The binder covered a surface of the Yersinia mollaretii hemophore HasA where strands rich in aromatic side chains meet loops carrying both acidic and hydrophobic ones. All structures and outcomes here were predicted, and none came from a binding measurement.

Target sequence: MTVTIQYSSEFADFTLSSYTQTWVTRNGDIRQVELKNYGSFYGGFVADFQNLYTVGSSHGTEAAMIVQGNTRFDYNPFIYYGKIKNLELGDHYDFDIISHQLDERQLKISGLDITSEYDATKTVEENQQGEIHQIIYGLMCGNATPLLEILQAKGIDINMPLKDMAIASLFDSPSEVQADAPIIGTIGITDDFDSAMLIAA

Starting minibinder, 75 residues: SKELVEEMKEKVQQMEGEPDRHKEKLKKFLQIAQETVSPAVIERIAEKFKENQHLPHQFQFDILLEPVRFALRNQ

The predicted pose of the binder on its target:
Amino acid sequence: MTVTIQYSSEFADFTLSSYTQTWVTRNGDIRQVELKNYGSFYGGFVADFQNLYTVGSSHGTEAAMIVQGNTRFDYNPFIYYGKIKNLELGDHYDFDIISHQLDERQLKISGLDITSEYDATKTVEENQQGEIHQIIYGLMCGNATPLLEILQAKGIDINMPLKDMAIASLFDSPSEVQADAPIIGTIGITDDFDSAMLIAA
Amino acid sequence: SKELVEEMKEKVQQMEGEPDRHKEKLKKFLQIAQETVSPAVIERIAEKFKENQHLPHQFQFDILLEPVRFALRNQ
Repeated sequence: MTVTIQYSSEFADFTLSSYTQTWVTRNGDIRQVELKNYGSFYGGFVADFQNLYTVGSSHGTEAAMIVQGNTRFDYNPFIYYGKIKNLELGDHYDFDIISHQLDERQLKISGLDITSEYDATKTVEENQQGEIHQIIYGLMCGNATPLLEILQAKGIDINMPLKDMAIASLFDSPSEVQADAPIIGTIGITDDFDSAMLIAA
Repeated sequence: SKELVEEMKEKVQQMEGEPDRHKEKLKKFLQIAQETVSPAVIERIAEKFKENQHLPHQFQFDILLEPVRFALRNQ
């Protein structure tokens, strides 16, 4: 699996390090506000298929992220886990019947293939050390360091301008992100969302 | 039924932390679903929504939105 990066021309002279710092500054720290935005999950409704996790700023800015993979969240105890395949940062999350997008997409990292398991025999604090929790909750708390460390561990130079990175290119078209189906229902039957799996052709 | 959709719309309006533009879009999707899918599908969506009222609002949003989108895509 090869990591690739797409960026907006506005940020061509930024690095992964400097861009993510600007994004987390706009996003702010979820711990500093009373009314918290924990985002929303789409897909994975029946089975462990790919899903999307979308979350905007708890500080009322337009900063938002879309996480594609098989991300899971237990609210109590508070743990993110599962898989990340793609991470997109930008502004102004919106959705439609068939799409989820950032209207101002700025950075998308694809092919991440990051996994953290939840282990019921471990403490909450130990499970929170998983890479998924550190990346997602870190970004929500205004801290991009866990993400940047994992990118560095994958051999990515986080201090190179995006325009100079061999694995990076400009966005070609509007990003539309759909959860790979929650496979809901049976073929042609919609009366029982809990018991069905739709096989895509 | 109309009554179930109006109840779900009210719950959507009461979601804290969700931008108003998202709440309005969700209510619009519920209205479209009321007009285009069978009452039995609407009842299943409402039942799932009620069964999961104890979850944080982001899971209630997910439970509401994805079945509605699935039903709309398969009409």

Each mutant was compared with the parent, the best design up to that point. Residues belong to the binder unless assigned to the target.

## Mutant 1: F61Q, E66Y

Helix 4 lost an aromatic ring at 61 and gained one at 66. The starting design could not be placed reliably on HasA, so its contacts were unknown. After these replacements, predicted affinity was lower. The mutant's placement was also uncertain, leaving the drop unexplained.

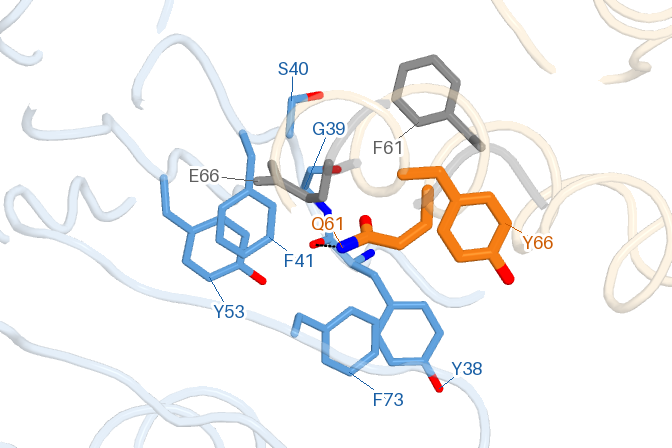
E66Y and F61Q near target Y38, F41 and F73, with the parent overlaid on the mutant's pose, old side chains gray, new ones orange and target residues blue. The close-ups each come from a single predicted structure, whose polar contacts are dashed; the text follows the consensus of the predictions, so the two can differ.

## Mutant 2: K25I, R69P

Two positive side chains with unknown partners were replaced, in helices 2 and 4. As a result, computed affinity was lost. No dependable complex emerged, though proline may have distorted helix 4.

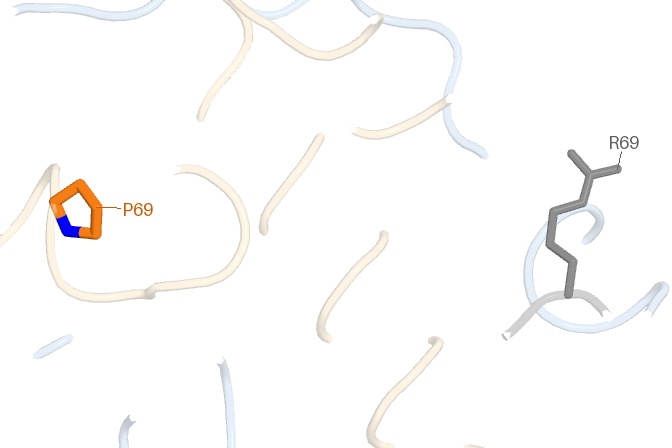
R69P, with no target residue near enough to draw.

## Mutant 3: R21K, F61N

R21K kept the charge in helix 2, while F61N put a small amide in helix 4; neither old residue had assignable contacts. With both present, the modelled hold loosened. The binding geometry remained unresolved and offered no explanation.

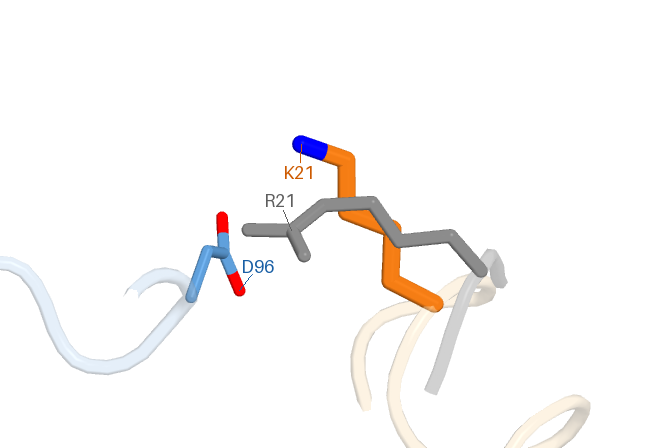
R21K beside target D96.

## Mutant 4: K48Y, F59I

A helix 3 lysine became aromatic and a helix 4 phenylalanine aliphatic, again with their original contacts unknown. The prediction was a binder likely looser than the parent. Without a credible pose, the cause stayed open, and the starting design remained the parent.

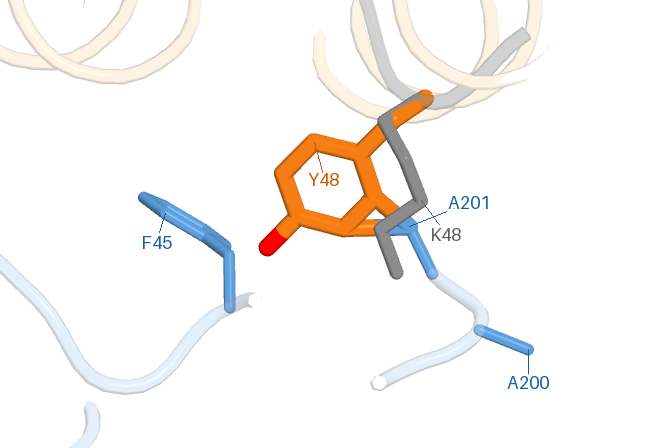
K48Y near target F45, A200 and A201.

## Mutant 5: Q58P, D62G

Two polar residues early in helix 4, with no established partners, became proline and glycine. After these replacements, predicted affinity was far higher, and this mutant became the parent.

The binder now took a defined position. P58 formed a backbone-to-backbone hydrogen bond with target F41, and G62 grazed target F41 and Y42. Proline often suits the first turn of a helix, and removing aspartate may have spared a charge from burial against the aromatic strand. Neither replacement was tested alone.

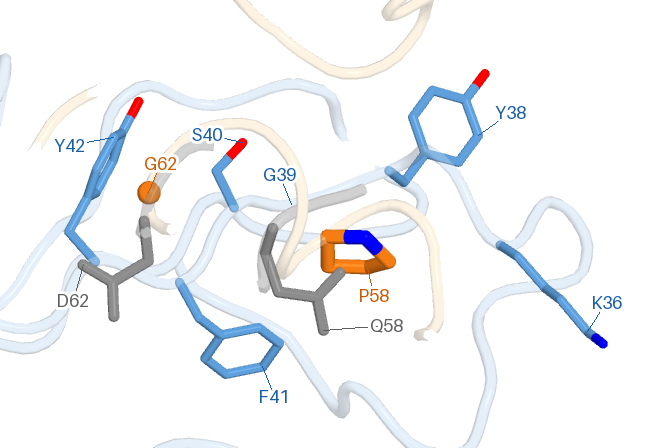
Q58P and D62G beside target S40, F41 and Y42.

## Mutant 6: R69I, F70E

In helix 4, R69 had hydrogen-bonded to target H100 and to the target backbone at D96, I97 and I98. F70 had rested against target V46 and I189. As a result of the pair, much predicted affinity was lost, along with any reliable pose. Isoleucine's side chain cannot make those bonds, and glutamate suits a hydrophobic patch poorly, so either could have been responsible.

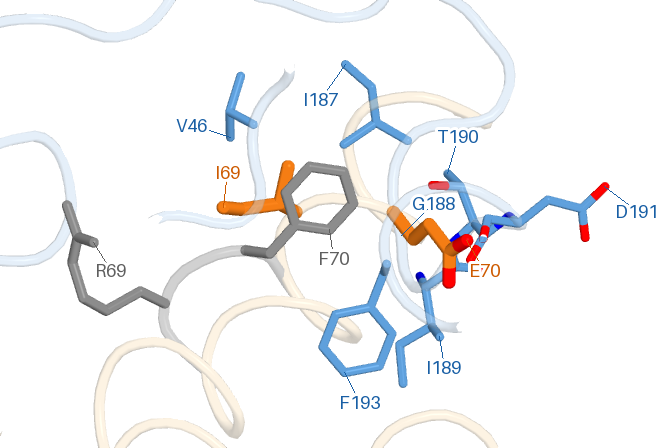
R69I and F70E, overlaid on the parent's pose, near target V46, I189 and F193.

## Mutant 7: L65W, E66Q

Midway along helix 4, L65 had nestled against target Y42 and F95, while E66 brushed target G43 and H100. With both replacements present, the computed hold loosened sharply. The binder sat differently: W65 hydrogen-bonded to the backbone of target L35 and lay against target N37, S58 and G60, while Q66 met target F95. Tryptophan may have been too bulky to preserve the original fit.

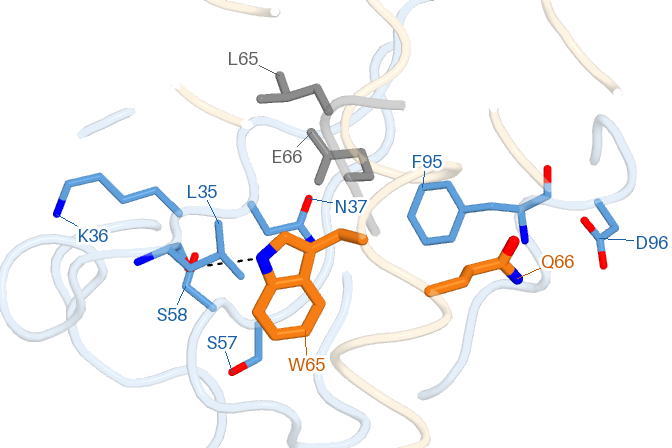
L65W and E66Q in the mutant's pose, near target L35, N37, S58 and F95.

## Mutant 8: P58D, F59V

P58 had supplied the backbone bond to target F41, and its helix 4 neighbour F59 had contacted target F41, F73 and Y75. The mutant was predicted to be far looser than the parent and could not be placed with confidence. Valine probably filled the aromatic patch poorly, and aspartate may have added an unfavorable charge beside it.

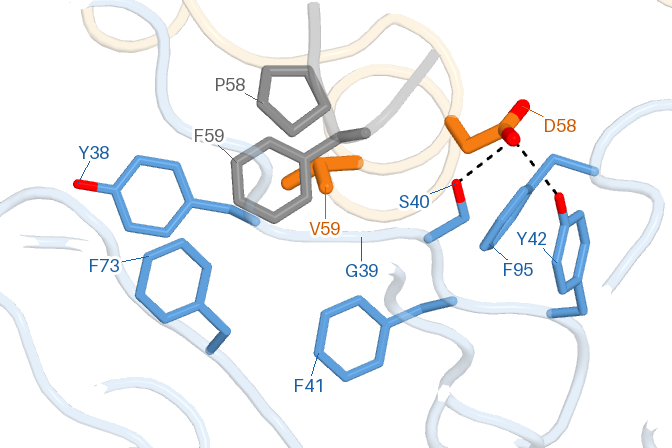
F59V and P58D near target Y38, F41 and F73.

## Mutant 9: P19I, K25R

P19, in a loop, had no lasting target contact. K25, in helix 2, had formed a salt bridge with target D94 while leaning on target F95 and hydrogen-bonding to its backbone. After these replacements, modelled affinity was far lower, and the pose became uncertain. Arginine kept the charge but perhaps not the geometry, or the loop may have needed proline's rigidity.

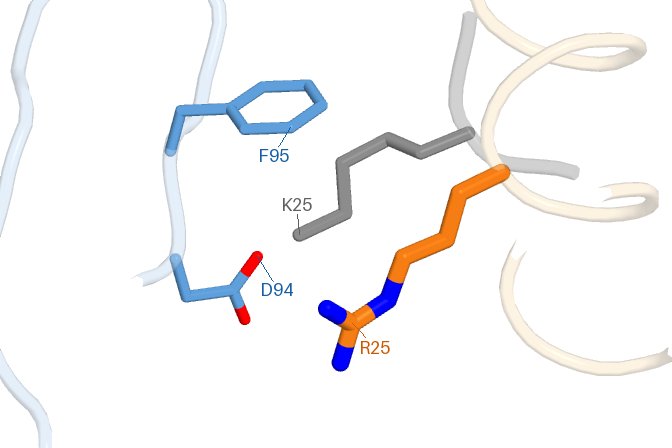
K25R, overlaid on the parent's pose, beside target D94 and F95.

## Mutant 10: F61V, L72V

Two helix 4 side chains were shortened: F61, which had covered target Y42 and F95, and L72, which had touched target I97. As a result, a large amount of predicted affinity was lost.

In a shifted pose, V61 reached target S40 and Y42 but not F95, while V72 kept its partner. R21 moved its salt bridge from target E62 to target D94, and L26 met target F95. Reduced aromatic packing and valine's low helix propensity were both plausible causes.

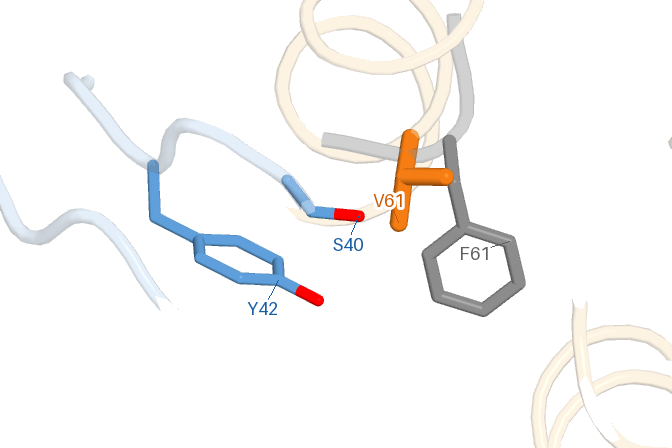
F61V beside target S40 and Y42.

## Mutant 11: E18I, R69Q

Loop residue E18 had hydrogen-bonded to target S40, and R69 to target H100 and the backbone of target D96 through I98. With both replacements present, the predicted hold tightened, and this mutant became the parent.

I18 made no persistent contact. Q69 retained the bonds to target D96 and H100 and stayed against target I97. The binder shifted, bringing E16, P58 and F59 onto target L35, G39 and Y38, respectively, while F61 left target Y42. Glutamine apparently preserved enough hydrogen bonding, and the new packing may explain the gain, which could not be assigned to one replacement.

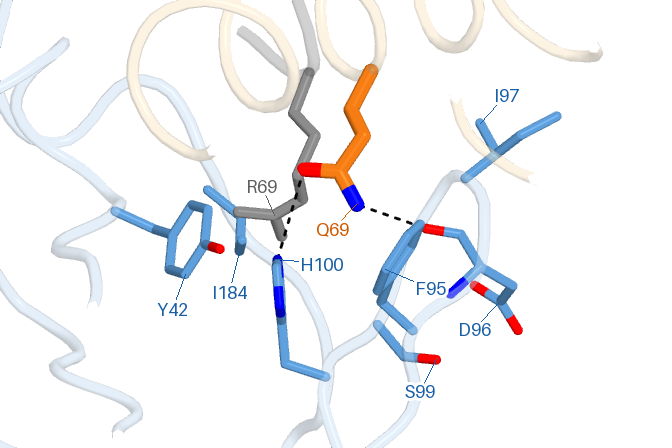
R69Q among target D96, I97 and H100.

## Mutant 12: G17Y, R44P

Loop residue G17 had skimmed target L35. R44, in helix 3, had paired with the charge of target D194 and lain against target M197. The computed outcome was a binder likely looser than the parent. The pose moved, with Y17 meeting target N37 and P44 finding no steady partner. Losing the salt bridge, or straining the helix, probably outweighed the new contact.

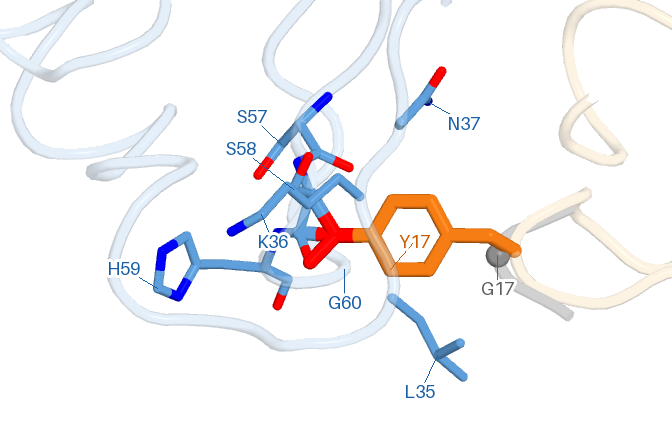
G17Y near target L35, K36 and N37.

## Mutant 13: L65W, R73V

In helix 4, L65 had sat against target Y42 and F95, and R73 against target I98 and I184. After these replacements, predicted affinity was far lower.

W65 kept both aromatic partners and added target H100, while V73 reached only target I97. The binder shifted and made some new contacts, but E16 left target L35 and P58 lost a backbone hydrogen bond to target S40. Both W65 mutants displaced the binder, suggesting crowding, although neither isolated the tryptophan.

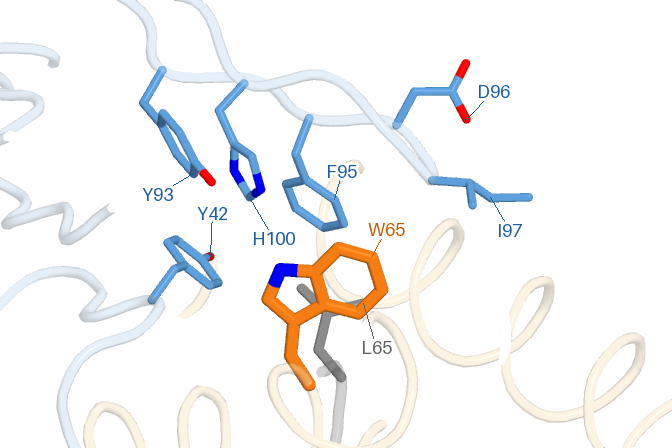
L65W among target Y42, F95 and H100.

## Mutant 14: R21N, L65M

R21, in helix 2, had formed a salt bridge with target E62, touched target H92 and hydrogen-bonded to the backbone of target Y93. L65 had spanned target Y42 and F95. As a result of the pair, much modelled affinity was lost, and no trustworthy pose remained. Short, neutral asparagine probably could not sustain that network, and methionine's flexibility may also have cost something.

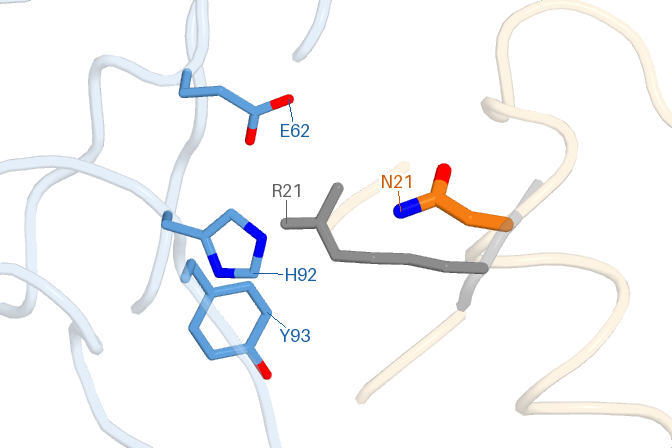
R21N, overlaid on the parent's pose, near target E62, H92 and Y93.

## Mutant 15: K48R, L55F

K48, in helix 3, had lightly touched target F45 and F193, while loop residue L55 had no consistent partner. With both replacements present, the predicted hold loosened greatly. R48 lay against target F45 and A201, and F55 still had no regular contact. The binder shifted and lost the backbone bond between P58 and target S40, which may have contributed, but the contacts did not clearly explain so large a drop.

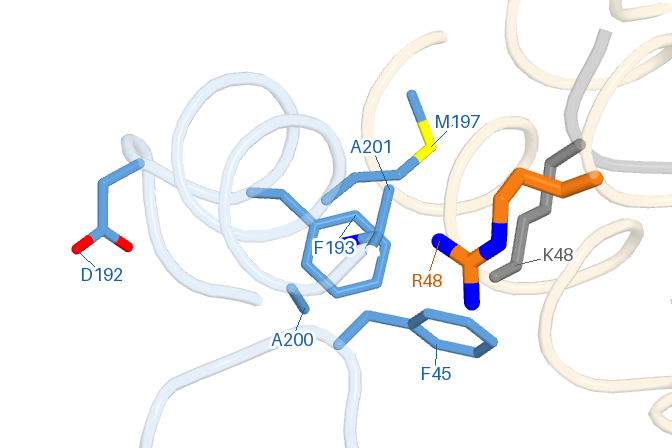
K48R near target F45, F193 and A201.

## The best design and what HasA favored

Mutant 11, carrying E18I, Q58P, D62G and R69Q, ranked highest, with predicted binding far stronger than that of the start.

Final sequence: SKELVEEMKEKVQQMEGIPDRHKEKLKKFLQIAQETVSPAVIERIAEKFKENQHLPHPFQFGILLEPVQFALRNQ

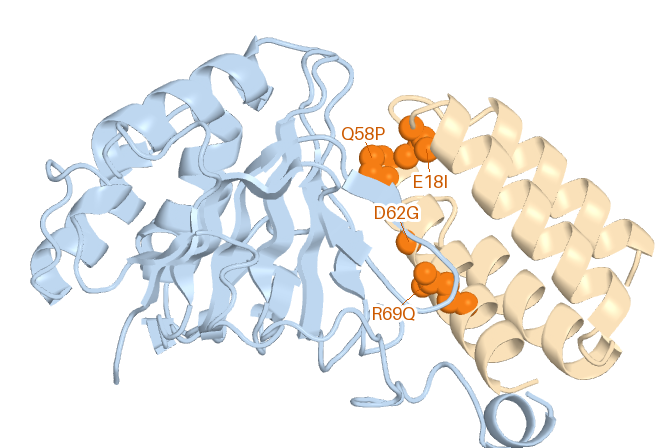
The final complex, with HasA pale blue, the binder pale orange and side chains that differ from the start as orange spheres.

The predictions favored helix 4 lying close against the target's aromatic strands, with proline at 58 and glycine at 62 as a pair. Around them, the preferred side chains were hydrophobic: F59 against target Y38, F41 and F73, F61 against target F95, and a medium-sized L65 against target Y42 and F95. L72 and R73 extended the packing onto the target's loop isoleucines.

Polar anchors completed the modelled interface. R21, K25 and R44 supplied positive charges for target E62, D94 and D194, respectively, and glutamine at 69 provided hydrogen bonds to target H100 and the backbone of target D96.

Because replacements came in pairs, each warning remained an inference. The predictions disfavored mutants that shrank the rings at 59 or 61, put tryptophan at 65, introduced proline at 44 or 69, or removed the polar anchors. Even exchanges between lysine and arginine appeared only in mutants predicted to bind more weakly, so conserving charge could not be assumed safe.